User: How does this 65-residue minibinder sit on its target, cyclic pyranopterin monophosphate synthase from Cereibacter sphaeroides?

Target: MSGLTHFDESGSAHMVDVSEKPVTARVAVARGAVKMSAETLALVTEGRAEKGDVLGVARLAGIMGAKRTADLIPLCHPLPITKVALELTADPALPGVVVEATVKTGGQTGVEMEALTAVSVACLTIYDMVKAVEKGMEITGIRLLLKEGGKSGRFEASA

Starting design: GNLAGLMKLKEKLSERYSKIFDFVTADDGDDEDEPSGITGMSKKEIRKILAQLLAYRLRKFVRDQ

Model: The binder's second helix lays Ile46, Ile49 and Leu50 against target Leu60, and reaches the target loop around Glu50 farther along. The preceding binder loop joins in, with Ile38 running beside a target strand. All structures and outcomes here are computed, and none is measured. Each variant is built on and compared with the template, the best design so far.

User: What do G37L, M41I and I46Y do together?

Model: Binder Gly37 grazes target Thr82 and Lys83, Met41 rests on target Arg59 and Leu60, and Ile46 also meets Leu60. The variant comes out far behind in the prediction, with no reliable placement. A stiffer loop or crowding by tyrosine could be responsible, but the mutations cannot be separated.

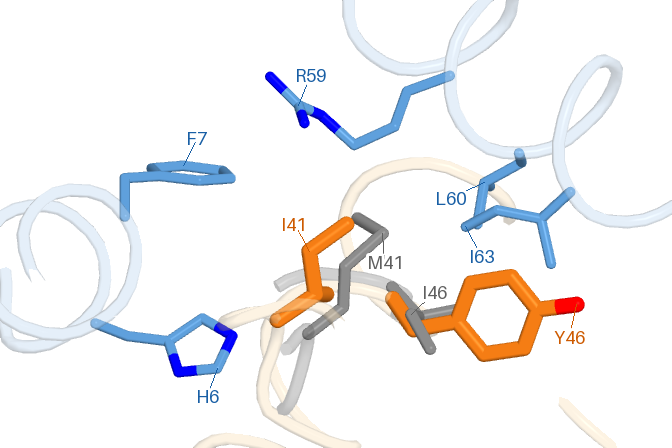
M41I and I46Y are overlaid on the template's pose near target Arg59, Leu60 and Ile63, with old side chains gray, new ones orange and target residues blue. Each close-up shows one of several predicted models, with close polar atoms joined by dashes; only those that persist from model to model count as bonds in the text.

User: What about I38P with R59Q?

Model: Binder Ile38 touches target Thr82 and Lys83 and shares a backbone hydrogen bond with Val84, while binder Arg59 bonds to the backbone of target Glu50. The pair is predicted to destabilize the complex greatly, leaving its arrangement uncertain. Proline lacks an amide hydrogen and may spoil the backbone pairing, though R59Q could contribute.

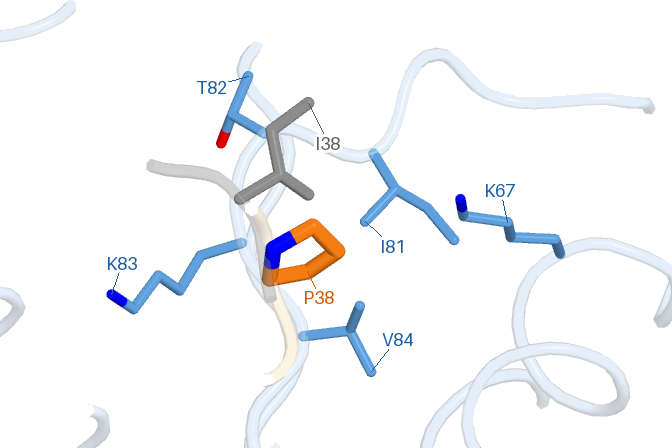
I38P is overlaid on the template's pose beside target Thr82, Lys83 and Val84.

User: And S36E with R59P?

Model: Binder Ser36 has no lasting contact, and binder Arg59 has that bond to target Glu50. This variant falls far behind in the prediction and finds no clear position. Proline inside the second helix is a plausible cause, since it interrupts helical hydrogen bonding.

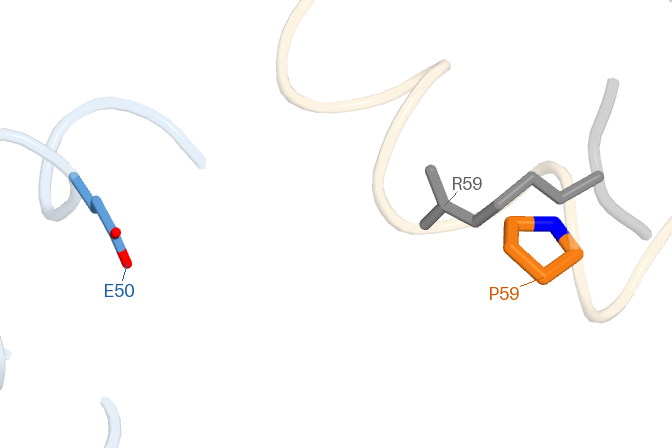
R59P is shown with target Glu50.

User: How do K44S, I49L and L53M fare?

Model: On the second helix, Lys44 has no regular partner, Ile49 lies against target Gly56, Val57 and Leu60, and Leu53 brushes target Lys51. Together the mutations are predicted to destabilize the complex severely. No dependable structure emerges to show which one matters.

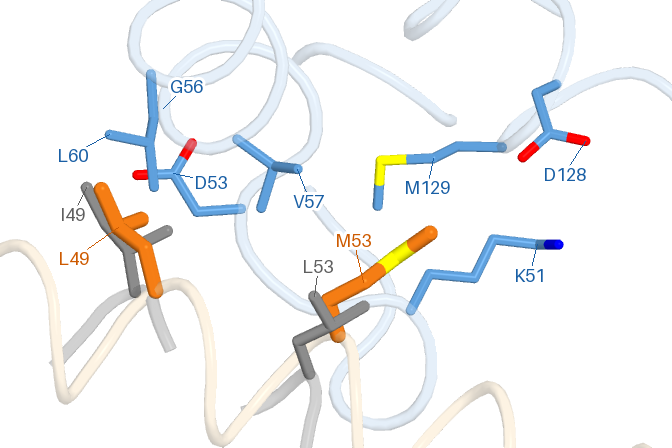
I49L and L53M appear with target Lys51, Gly56, Val57 and Leu60.

User: What does I49L do alone?

Model: It changes only the side chain over target Gly56, Val57 and Leu60. The variant comes out far behind in the prediction, again without a settled placement. Leucine is as greasy as isoleucine but branches farther from the backbone, so this spot probably selects for shape.

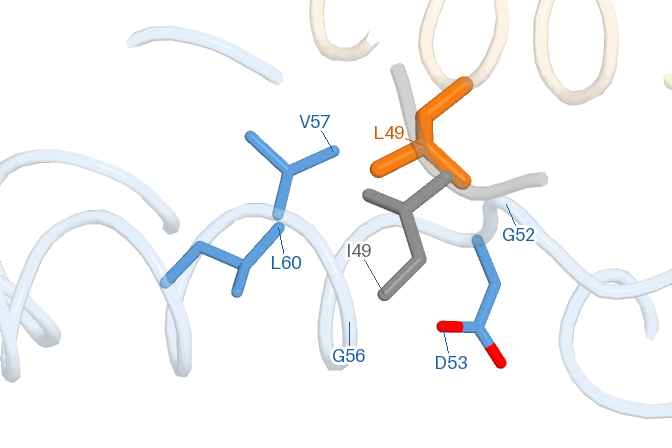
I49L is shown near target Gly56, Val57 and Leu60.

User: What happens with G1Q, S42T and Q52S?

Model: Binder Gly1 and Ser42 make no persistent contact, while Gln52 hydrogen-bonds to the backbone of target Asp53. This set is predicted to stabilize the complex and becomes the template. Ser52 keeps the bond and also touches target Gly52, the binder shifts, and its Leu53 gains contact with target Val57. The shorter serine may let the helix settle closer, although its effect is not isolated.

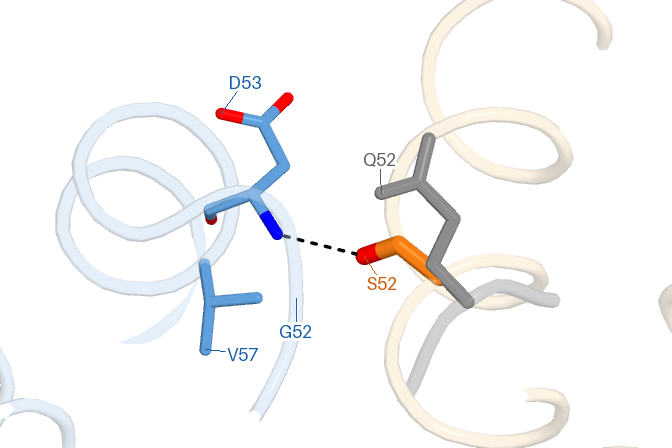
Q52S appears beside target Gly52, Asp53 and Val57.

User: What about I46A, L50Q and R59E?

Model: Binder Ile46 and Leu50 both cover target Leu60, and binder Arg59 bonds to the backbone of target Glu50. The prediction puts this variant far behind, with no trustworthy pose. It likely strips hydrophobic cover from Leu60, and the new glutamate may repel Glu50.

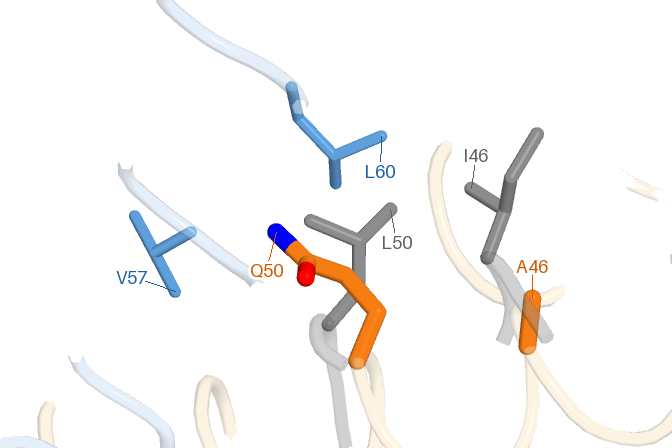
L50Q and I46A are overlaid on the template's pose near target Val57 and Leu60.

User: And L50M with Y56E?

Model: Binder Leu50 meets target Leu60, and Tyr56 lies along target Glu50 and Lys51. A large destabilization is predicted, and the binder's position becomes unclear. Trading an aromatic ring for a negative charge near Glu50 could explain it, but methionine may share the blame.

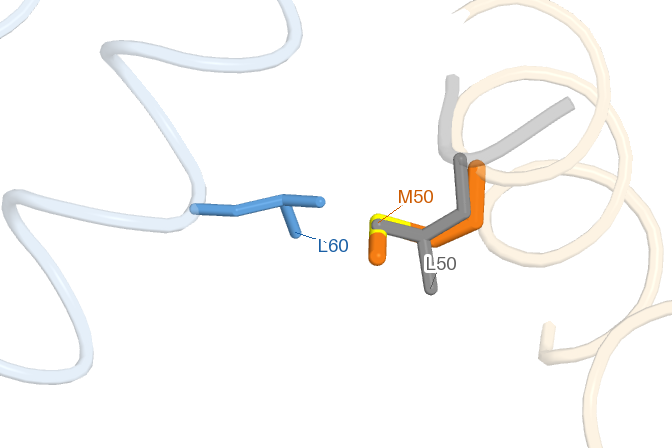
L50M is overlaid on the template's pose next to target Leu60.

User: What does I38V do?

Model: Binder Ile38 sits against target Thr82 and Lys83, its backbone bonded to Val84. The variant comes out about level in the prediction, so the template stays. Val38 keeps all those contacts, suggesting that isoleucine's extra carbon adds little here.

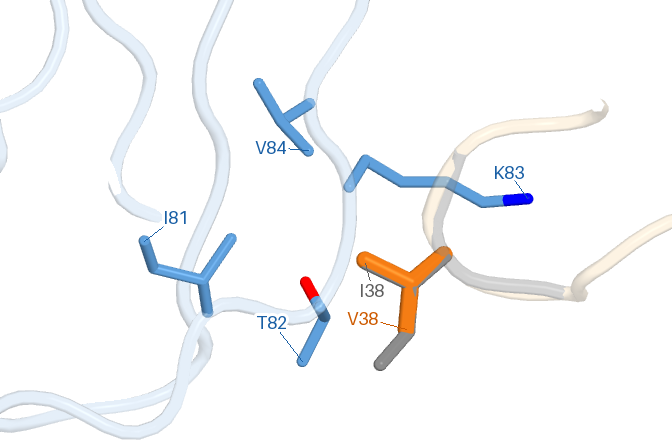
I38V is shown along target Ile81, Thr82, Lys83 and Val84.

User: How about I46W with L53W?

Model: Binder Ile46 touches target Leu60, and Leu53 touches target Val57. The pair is predicted to destabilize the complex heavily, and no convincing arrangement results. Two tryptophans may be too bulky for this helix face.

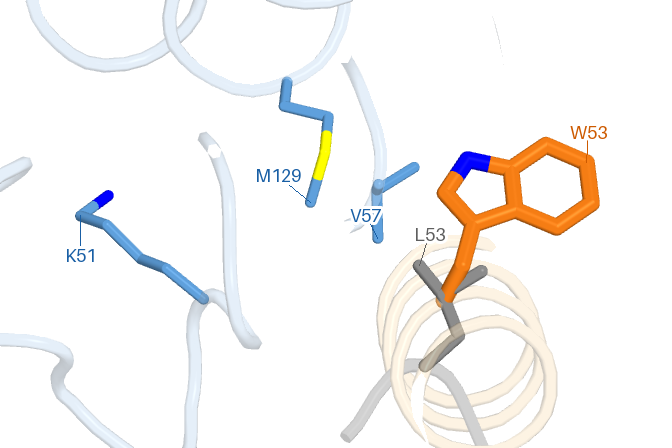
L53W appears with target Lys51, Val57 and Met129.

User: What follows from I38F, I46V and L50K?

Model: Binder Ile38 lines the target strand, while Ile46 and Leu50 flank target Leu60. The variant lands far behind in the prediction, its placement unresolved. Lysine against a hydrophobic residue is one suspect, though the larger ring at 38 or the smaller valine could also matter.

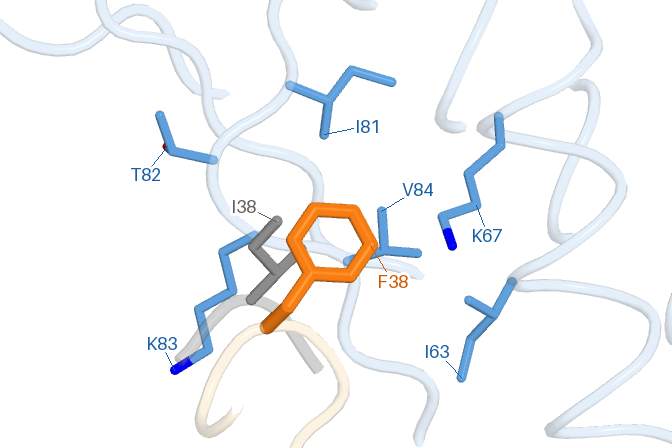
I38F is shown near target Ile63, Lys67, Thr82 and Val84.

User: And I49K by itself?

Model: Binder Ile49 covers target Gly56, Val57 and Leu60. This mutation is predicted to destabilize the complex greatly, with no definite pose remaining. Burying a charge is probably costly, and the leucine result suggests that losing isoleucine's shape matters too.

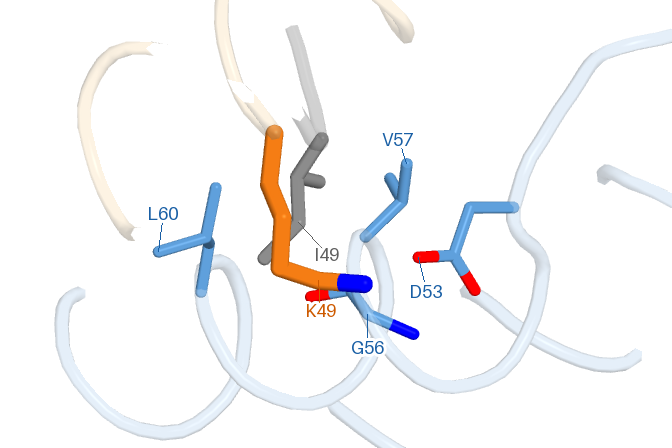
I49K is overlaid on the template's pose by target Gly56, Val57 and Leu60.

User: What about M41W with S52F?

Model: Binder Met41 leans on target Arg59 and Leu60, and Ser52 touches target Gly52 while bonding to the Asp53 backbone. In the prediction this variant trails far behind and cannot be placed reliably. Phenylalanine cannot make serine's side-chain hydrogen bond, and either large ring might crowd the interface.

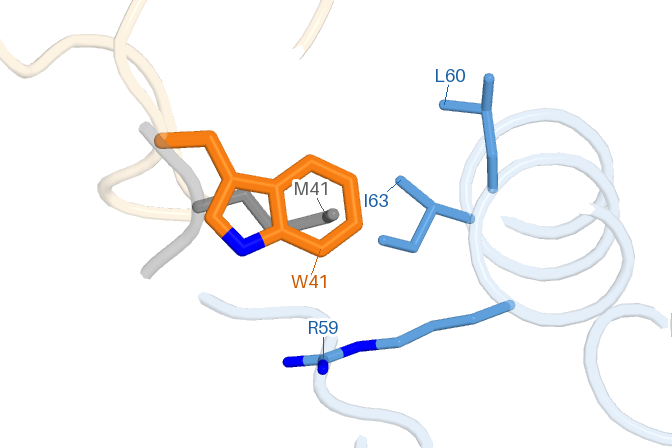
M41W appears beside target Arg59, Leu60 and Ile63.

User: How do G37E and R57K fare?

Model: Binder Gly37 only skims target Thr82 and Lys83, and Arg57 has no consistent partner. The variant comes out ahead in the prediction, and both mutations enter the template. Glu37 makes a backbone hydrogen bond to target Lys83, while Lys57 remains without a steady contact. The bond may help secure the loop, but neither mutation is tested alone.

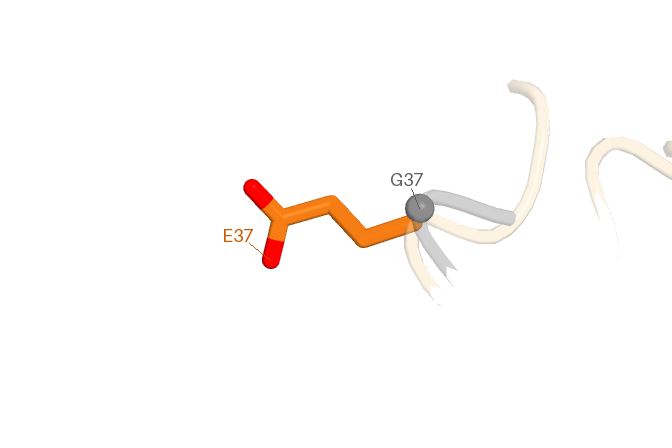
G37E is shown with no target residue close enough to draw.

User: What does K10Y do?

Model: Lys10, on the binder's first helix, makes no sustained target contact. The mutation is predicted to stabilize the complex greatly and is carried forward. Tyr10 makes none either, but binder Ile20 and Phe23 now meet target Met64, and the Phe23 backbone bonds to target Lys67. Meanwhile binder Glu37 loses its bond to Lys83, and Met41 and Ile49 lose contact with target Leu60. Tyrosine may act indirectly by changing how the first helix sits, though the contacts do not reveal how.

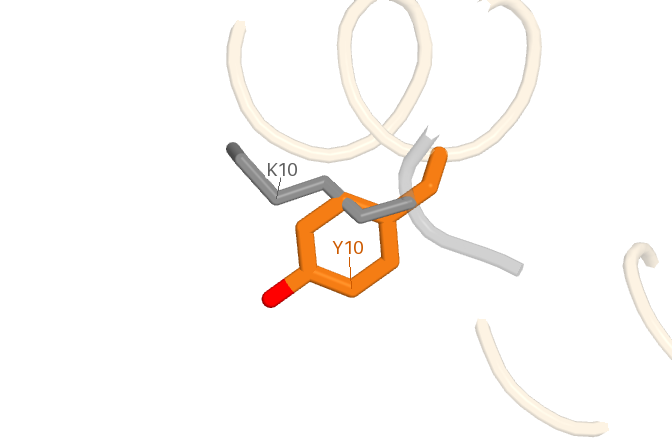
K10Y is shown with no target residue within drawing range.

User: What about I46F with Y56Q?

Model: Binder Ile46 contacts target Leu60, and Tyr56 rests along target Glu50 and Lys51. The pair comes out behind in the prediction and is not kept. Phe46 reaches target Leu60 and Ile63, but Gln56 hardly meets the target loop. Binder Ile20 and Ile49 gain contact with Leu60, and Val24 gains Ile63 as Met41 loses it. Losing the tyrosine ring may outweigh the added packing, or phenylalanine may itself fit poorly.

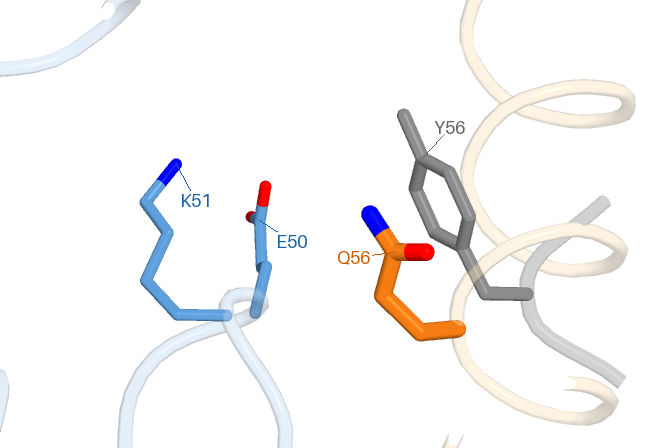
Y56Q appears with target Glu50 and Lys51.

User: And V24M, I38Q and Y56M?

Model: Binder Val24 touches target Leu60 and bonds through its backbone to Lys67, Ile38 lines the target strand, and Tyr56 covers target Glu50 and Lys51. These mutations are predicted to destabilize the complex, so the template stands. Met24 touches target Leu60, Ile63 and Met64 but loses the Lys67 bond. Gln38 keeps the Val84 pairing and trades its packing for hydrogen bonds to target Lys67 and the Ile81 backbone. Met56 retains only Lys51, and binder Arg59 gains a bond to the backbone of target Ala49. The new polar bonds perhaps fail to repay the lost contacts, though no single mutation can be blamed.

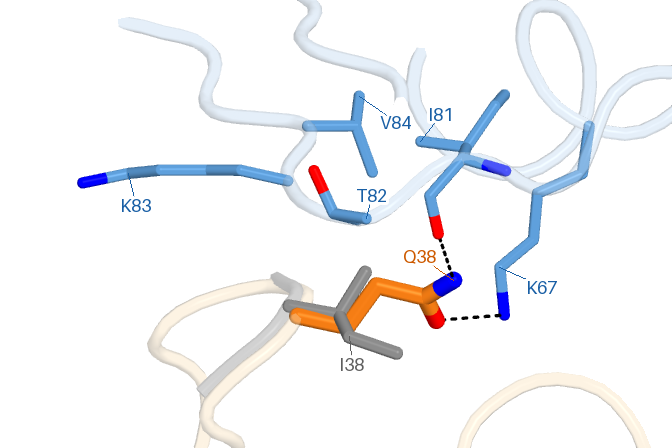
I38Q is shown with target Lys67, Ile81, Thr82, Lys83 and Val84.

User: Which design is best overall?

Model: The template carrying G1Q, K10Y, G37E, S42T, Q52S and R57K comes out far ahead of the start in the prediction, with a confidently modelled interface.

Final design: QNLAGLMKLYEKLSERYSKIFDFVTADDGDDEDEPSEITGMTKKEIRKILASLLAYKLRKFVRDQ

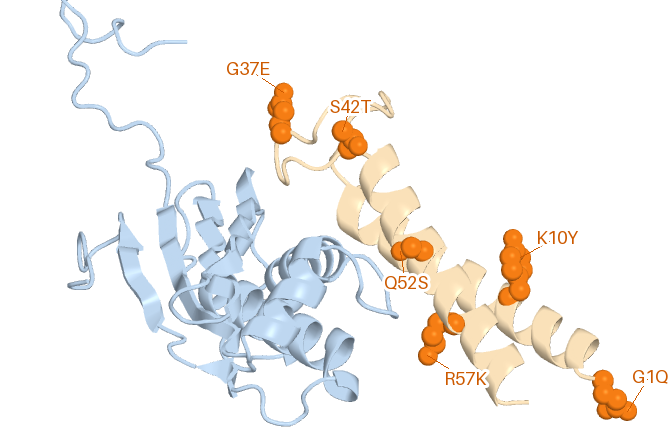
The whole final complex has the target in pale blue and the binder in pale orange, with side chains that differ from the start as orange spheres.

User: What does this target want from a binder?

Model: The predictions favor hydrophobic cover along the target helix from Gly56 to Arg68. Binder Ile49 and Leu53 meet target Val57; Val24, Ile46 and Leu50 surround target Leu60; Thr39 and Met41 meet target Ile63; and Ile20 and Phe23 cover target Met64, a contact that appears with tyrosine at binder position 10. Position 49 favors isoleucine over both leucine and lysine.

On one side, isoleucine or valine at binder position 38 suits the backbone pairing with target Val84. On the other, binder Tyr56 lies along target Glu50 and Lys51, and binder Arg63 forms a salt bridge with Glu50. A small polar residue at 52 and glutamate at 37 accompany predicted gains, but only alongside other mutations.

With the same caution about combined mutations, the predictions favor avoiding proline at binder positions 38 and 59, bulky rings at 38, 41, 46, 52 and 53, polar or charged residues at 50, and the loss of the aromatic ring at 56.